# Design review of a nanobody against phosphoribosylglycinamide formyltransferase

The target was phosphoribosylglycinamide formyltransferase from an unclassified Helicobacter.

Target sequence: MKIINLAILFSGNGGNLENIYKKLNSKEFGDIKINFPIAISSKYGAFGITRCSNIGLNCKILDYKENKINYDEKLINILKSYNIDLVILAGFMRILGDSFCSRFKALNIHPSILPLFKGANAIKESYESYMKIAGVSVHYVSNELDSGELIMQDIIYKIDGESLESFEDRIHALEYEIYPKAILKALNCKI

Starting nanobody, numbered sequentially along its chain: QVQLQESGGGLEQAGDSLRLSCAASGLTLSRTDMGWFRQAPGKEREFVAYIDKTLGSIYYTNSVKGRFTISRDNAKNTVYLQMNSLKPEDTAVYYCARIRWGDYQDLLQSARYWGQGTQVTVSS

The two are predicted to dock like this:
């Protein structure tokens, strides 16, 4: 039985953080067992901190506004003490630089069919586009925004007359289905 | 059009119980995340209780854990806040709201369709 240590980085809500933790923590998948020794918030007051406390996930705060100078190096130093095999971004607001990406492999989920609709407004842009489908993408993190090798994508069909709120709900539900599966896929490729 | 109407506030003594109601129209509670918030005089509005419908989780701010209970009745399209063992520090205007998460917003920033609020006053 091989122990795989994952870290989760977040800046806000932490919905994907809680979902991933509940579905993967301390569970066996073939010959591997997944642990989450640490989650790190880039913001004081992020609700994901409260989620961590509620589900028993060890959480540290490395507030970006207080730690702008050398943030990536401080983050690396924290993660090194936990023997992390893969980093999971769950609503993490920072682009991680070359030093981090050379040290750790990290995954991100983006609420569009990459390479379309990169950036912060992906859900609204997908909704407003002429496309008949929308979706989510899980990819390895690179030093460029919403770039890197794709691991998994999935789609929904757009519904005529659907509100933006309903559309966003369906996208987030798809994230909750795909992100744990994409993590498992990434770990199998690594093993 | 979404509308939320809080009711059930009043004047209580410390140690008493009170039940707040939030009637919703224009949305289906069984499919939405809902929260209770409060604002004491001269203070910022703060999170009190939250139902995460998708993950099936319920959250409370630390000062109300074990005393307050959030629940809902989908048939009546109503969210409740049962407040037991009231303290003077619970004095506030209480608001319900739909929670619609952005990727990087906190819970208060994610709150939508605020009701008018209901005053709860707890005397010592």
């Amino acid at each position: 039985m091989k122990i795989i240590n994952l870290a989760i980085l977040f800046s806000g809500n932490g919905g994907n953080l809680e979902n991933i933790y509940k579905k993967l923590n301390s569970k066996e998948f073939g010959d591997i067992k997944i642990n989450f020794p640490i989650a790190i918030s880039s913001k004081y007051g992020a609700f994901g901190i409260t989620r961590c406390s509620n589900i028993g996930l060890n959480c540290k705060i490395l507030d970006y506004k207080e730690n702008k100078i050398n943030y990536d190096e401080k983050l690396i130093n924290i993660l090194k003490s936990y023997n992390i095999d893969l980093v999971i971004l769950a609503g993490f607001m920072r682009i991680l630089g070359d030093s981090f990406c050379s040290r750790f492999k990290a995954l991100n989920i983006h609420p569009s069919i990459l390479p379309l609709f990169k950036g912060a407004n992906a859900i609204k842009e997908s909704y407003e586009s002429y496309m008949k489908i929308a979706g989510v993408s899980v990819h390895y993190v690179s030093n460029e925004l919403d770039s890197g090798e794709l691991i998994m994508q999935d789609i929904i069909y757009k519904i005529d007359g659907e509100s933006l709120e309903s559309f966003e709900d369906r996208i987030h539900a798809l994230e909750y289905e795909i992100y744990p599966k994409a993590i498992l896929k990434a770990l199998n490729c690594k093993i | 059009q979404v509308q939320l109407q809080e009711s059930g506030g009043g004047l209580e003594q410390a140690g008493d119980s009170l039940r707040l109601s939030c009637a919703a129209s224009g949305l289906t509670l069984s499919r939405t995340d809902m929260g209770w918030f409060r604002q004491a005089p001269g203070k910022e509005r703060e999170f009190v209780a939250y139902i995460d419908k998708t993950l099936g989780s319920i959250y409370y701010t630390n000062s109300v854990k074990g005393r307050f209970t959030i629940s809902r009745d989908n048939a009546k399209n109503t969210v409740y806040l049962q407040m037991n063992s009231l303290k003077p520090e619970d004095t506030a205007v209480y608001y319900c709201a739909r929670i619609r998460w952005g990727d990087y917003q906190d819970l208060l920033q994610s709150a939508r369709y605020w009701g008018q609020g209901t005053q709860v006053t707890v005397s010592s």

All structures and binding outcomes here were predicted by computation, and none was tested experimentally.

## CDR2 and CDR3 around target F47, N13 and Y176

Trial 1, I58Y+L107R, made the nanobody less likely to bind, by the model, so the starting design remained the reference. Binder position 58 only grazed target N54 with either side chain. R107 lay against target F47 as leucine had, and binder R112 replaced R98 in a salt bridge to target E165. A charge may have suited the aromatic surface less well, but neither change was tried alone.

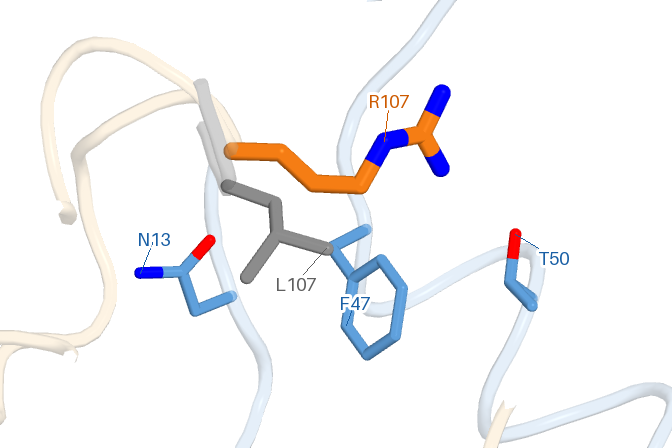
L107R beside target N13, F47 and T50, with the old side chain gray, the new one orange and target residues blue. Only one of the repeated predictions is pictured each time, with dashes for its possible hydrogen bonds; the text follows the consensus of the predictions, so the two can differ.

With Q105L in trial 2, the model rated binding more likely, and this design became the reference. The CDR3 glutamine had only brushed target G12 and N13, whereas L105 formed a backbone-to-backbone hydrogen bond with N13. Binder W101 also gained packing and a hydrogen bond with target Y176. Leucine therefore probably helped by altering how the loop sat.

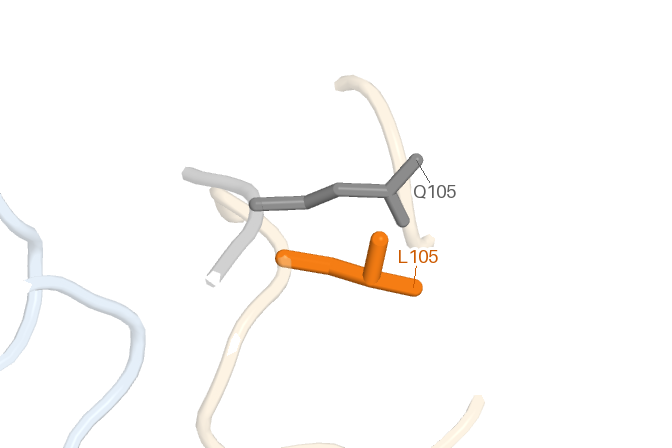
Q105L in close-up, with no target residues drawn.

Trial 3 combined Y59E+W101L, which the model judged far less likely to bind, and the pair was dropped. In the reference, binder Y59 hydrogen-bonded to target E18 and rested on target F47, T50, R51 and N54, while W101 lay against target N16, H172, E175 and Y176. The variant could not be placed reliably. Losing both aromatic side chains and bringing an acid near E18 were plausible causes.

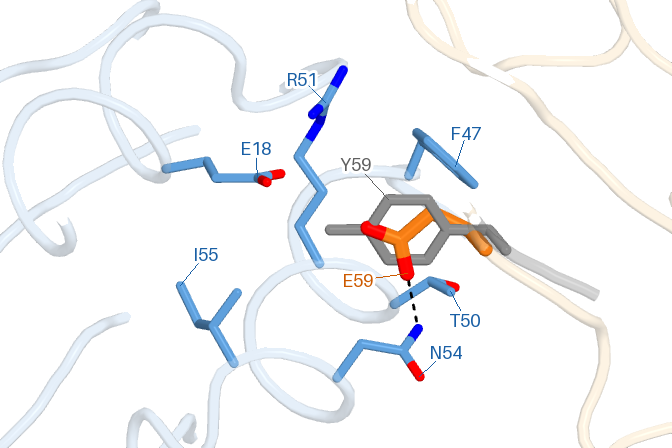
Y59E among target E18, F47, T50, R51 and N54.

T54S+W101Y, in trial 4, raised the modeled likelihood of binding and was carried forward. Serine preserved threonine's contact with target Y176. Y101 gave up tryptophan's contacts with Y176 but stayed against target H172 and hydrogen-bonded to target N16 and E175. A smaller ring bearing a hydroxyl may have fitted these polar neighbors, though T54S could also have contributed.

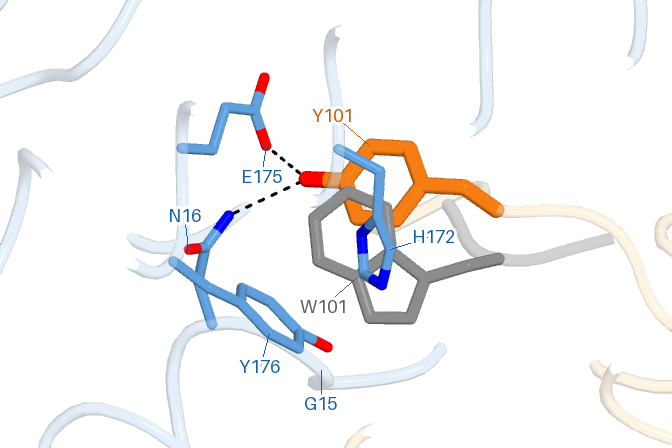
W101Y beside target N16, H172, E175 and Y176.

## Contacts with target R51, N16 and the acidic helix

Trial 5 introduced Y50D+Y113K, leaving the design far less likely to bind, by the model, and the reference stood. Binder Y50 had lain against target F47 and hydrogen-bonded to target R51, and Y113 had hydrogen-bonded to target E165. Although both new charges looked complementary to those partners, no dependable pose emerged. Charge matching apparently could not replace one or both rings.

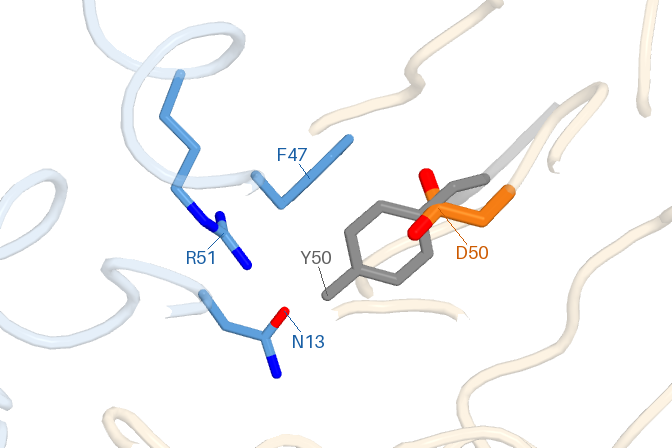
Y50D with target N13, F47 and R51.

The model found G102A+D103H, in trial 6, less likely to bind, and it was set aside. Binder position 102 stayed at the fringe of target N13. D103 had hydrogen-bonded to the target backbone at G12, N13, G15 and N16. Histidine instead lay against target I109, P111 and E175, hydrogen-bonding to the last. Removing an acid from beside E175 seemingly did not repay the lost network, although the alanine may also have constrained CDR3.

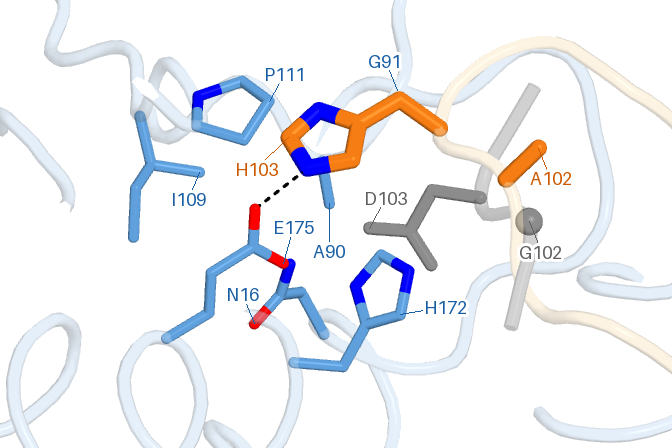
G102A+D103H with target N16, A90, I109, P111 and E175.

After Y104G+R112D in trial 7, the design was about as likely to bind as the reference, by the model, and did not replace it. Glycine gave up most of the tyrosine's contact with target G91 and M93. Binder R112 had lacked a steady partner, and D112 sat near the similarly charged target E168, whose salt bridge passed from binder R100 to R98. The contacts did not explain why these changes cost so little.

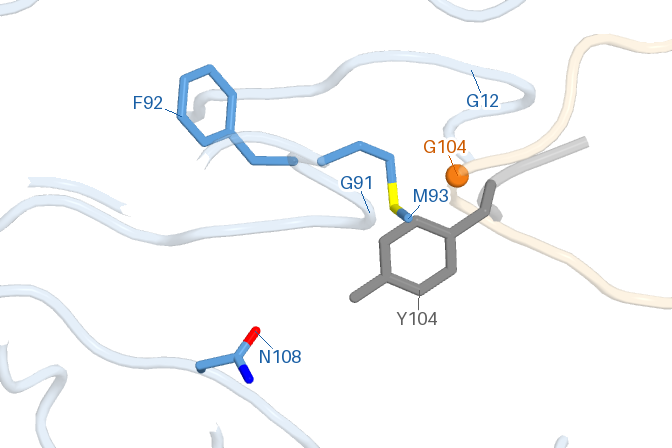
Y104G beside target G12, G91, F92 and M93.

## CDR2 against target E18, F47 and R51

Trial 8 tested Y50Q alone, which lowered the predicted likelihood of binding and was not kept. Glutamine scarcely reached target F47 and R51, losing the tyrosine's packing on the first and its hydrogen bond to the second. A flexible, polar side chain was probably a poor cover for the phenylalanine ring.

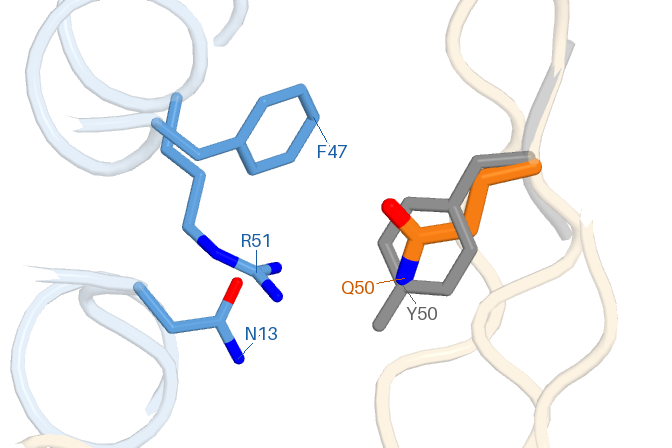
Y50Q near target N13, F47 and R51.

In trial 9, S57T+Y59P was far less likely to bind, by the model, and was discarded. T57 retained the hydrogen bond to target E18 but lost the one to K22. Of the tyrosine's broad footprint, P59 kept only target F47, and proline may also have strained the binder's backbone. New links from binder K65 to target N54 and binder D106 to target K43 did not compensate.

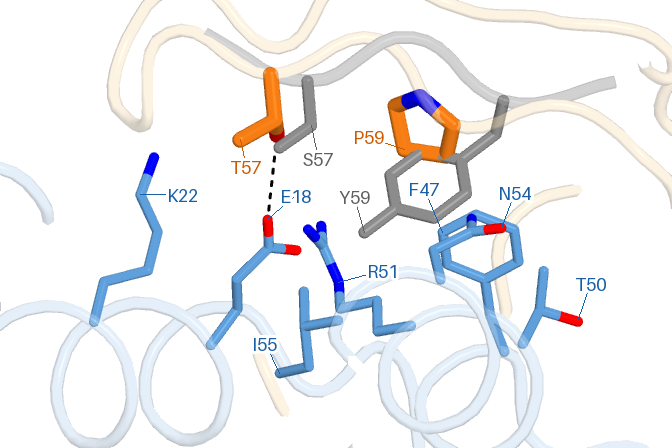
S57T+Y59P with target E18, K22, F47, R51 and N54.

Binding was less likely in the model with Y50W+D52F, so trial 10 left the reference in place. W50 rested on target F47 and R51 without the former hydrogen bond. F52 traded the salt bridge to R51 for packing against target G15, E18, R51 and Y176. Binder L55 meanwhile lost its contacts with target G15, K22 and Y176, suggesting that the added bulk displaced a useful neighbor.

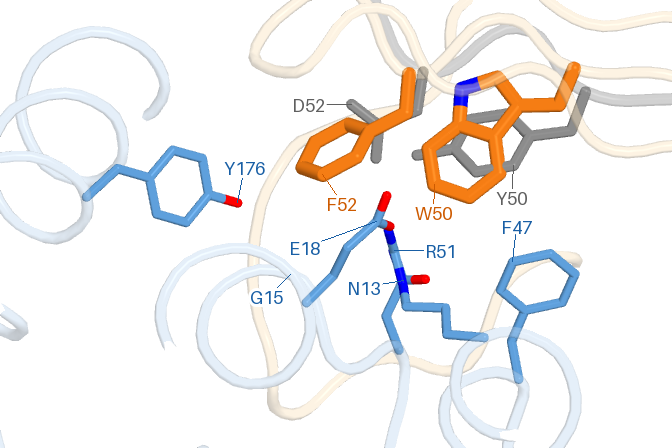
Y50W+D52F with target G15, E18, F47, R51 and Y176.

Trial 11, Y59K+R100L, gave a design the model considered far less likely to bind, and it went no further. No trustworthy pose was found. Leucine could not reproduce the salt bridge from binder R100 to target E168, and lysine, despite the nearby target E18, presumably could not match the broad packing of Y59.

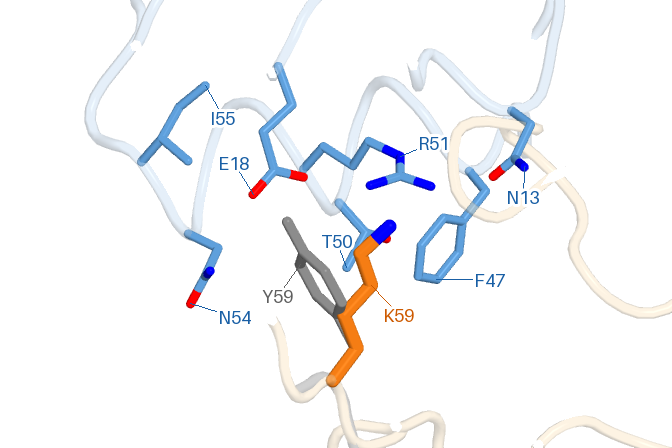
Y59K laid onto the earlier design's pose, near target E18, F47, T50, R51 and N54.

## The target's glycine-rich loop and neighboring helices

D103W, in trial 12, made binding far less likely, by the model, and was rejected. Tryptophan lay against target G91 and M93 and kept a backbone hydrogen bond with G12, but the bonds to target N13, G15 and N16 disappeared. Together with trial 6, this suggested that the site preferred a small carboxylate able to accept hydrogen bonds from backbone amides.

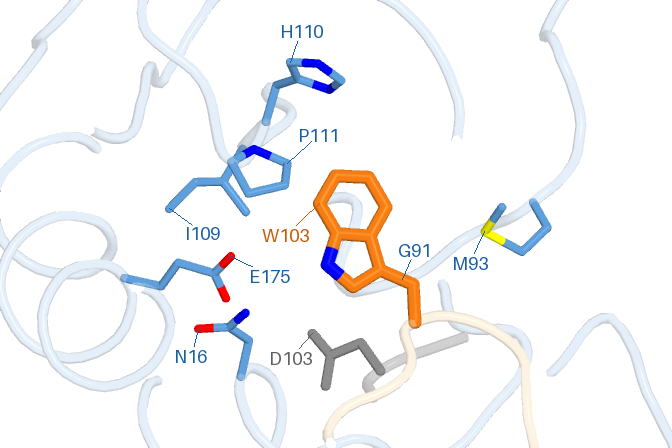
D103W with target N16, G91, M93 and E175.

Trial 13 paired Y50I+Y101P, which the model rated more likely to bind, making it the reference. I50 kept the packing on target F47 and P101 that on target H172, while the tyrosines' hydrogen bonds were lost. Binder L105 and L107 gained backbone hydrogen bonds to target N13, and D106 formed a salt bridge with target K43. Nonpolar contact seemed sufficient at position 50, and proline may have shaped CDR3 favorably, but their contributions were not separated.

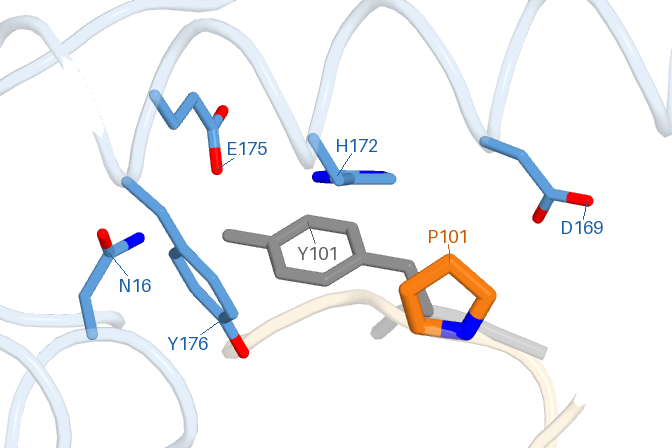
Y101P beside target N16, H172, E175 and Y176.

The D52G design of trial 14 was less likely to bind, by the model, so aspartate stayed. Glycine removed a like-charge pairing with target E18, but also the salt bridge to target R51. Binder L55 lost its packing on target G15, E18 and N19, and new contacts from binder R100 to target E165 and D169 did not offset this. D52 probably helped hold CDR2 in position.

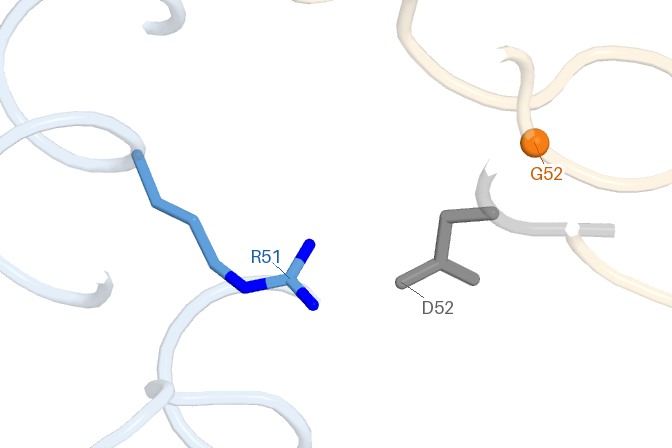
D52G next to target R51.

With Y59N+D106N in trial 15, predicted binding became far less likely, and neither change was retained. N59 touched target F47 and hydrogen-bonded to T50 but no longer engaged E18, R51 or N54. N106 exchanged the salt bridge with target K43 for a backbone hydrogen bond to N13. The pose shifted, separating the binder's framework F47 from target F47, and binder L55 from target G15 and E18. Either change could have caused the movement.

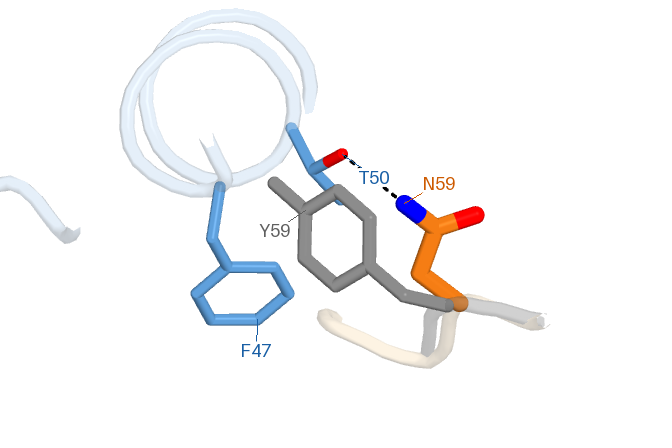
Y59N near target F47 and T50, with the old binder laid onto the new pose.

## The interface as a whole

The best design came from trial 13 and differed from the start by Y50I+T54S+W101P+Q105L. It was far more likely to bind than the starting nanobody, by the model, and its interface was predicted with confidence.

Final sequence: QVQLQESGGGLEQAGDSLRLSCAASGLTLSRTDMGWFRQAPGKEREFVAIIDKSLGSIYYTNSVKGRFTISRDNAKNTVYLQMNSLKPEDTAVYYCARIRPGDYLDLLQSARYWGQGTQVTVSS

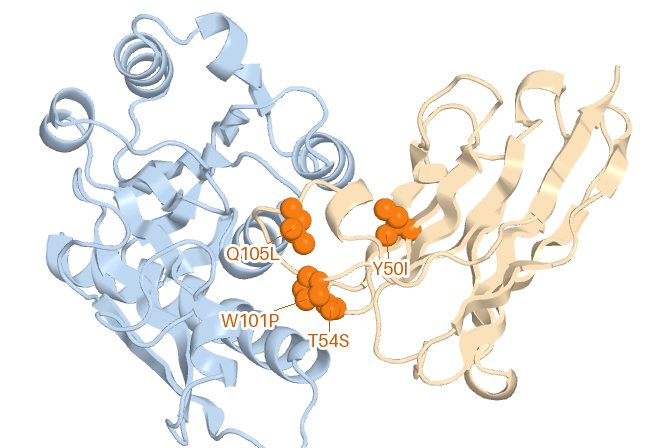
The final complex, with the target pale blue, the binder pale orange and side chains that differ from the start as orange spheres.

Around target F47, the predictions favored hydrophobic cover from binder F47, I50, Y59 and L107. Tyrosine at 59 also hydrogen-bonded to target E18, and every replacement fared far worse, though always alongside another change. Nearby, they favored an acid at binder 52 for target R51, with room for L55 to pack and S57 to hydrogen-bond.

In CDR3, the predictions favored aspartate at 103 for the backbone of target G15 and N16, and leucine at 105 beside target N13. Position 101 accepted tryptophan, tyrosine or proline against target H172, while Y104 appeared more dispensable. Binder R98, R100 and R112 complemented the target's acidic E165, E168 and D169, and D106 paired with target K43. The modeled results argued against polar or acidic replacements at 50, aromatic bulk at 103, removing the acid at 52, and trading a well-packed ring for a seemingly complementary charge.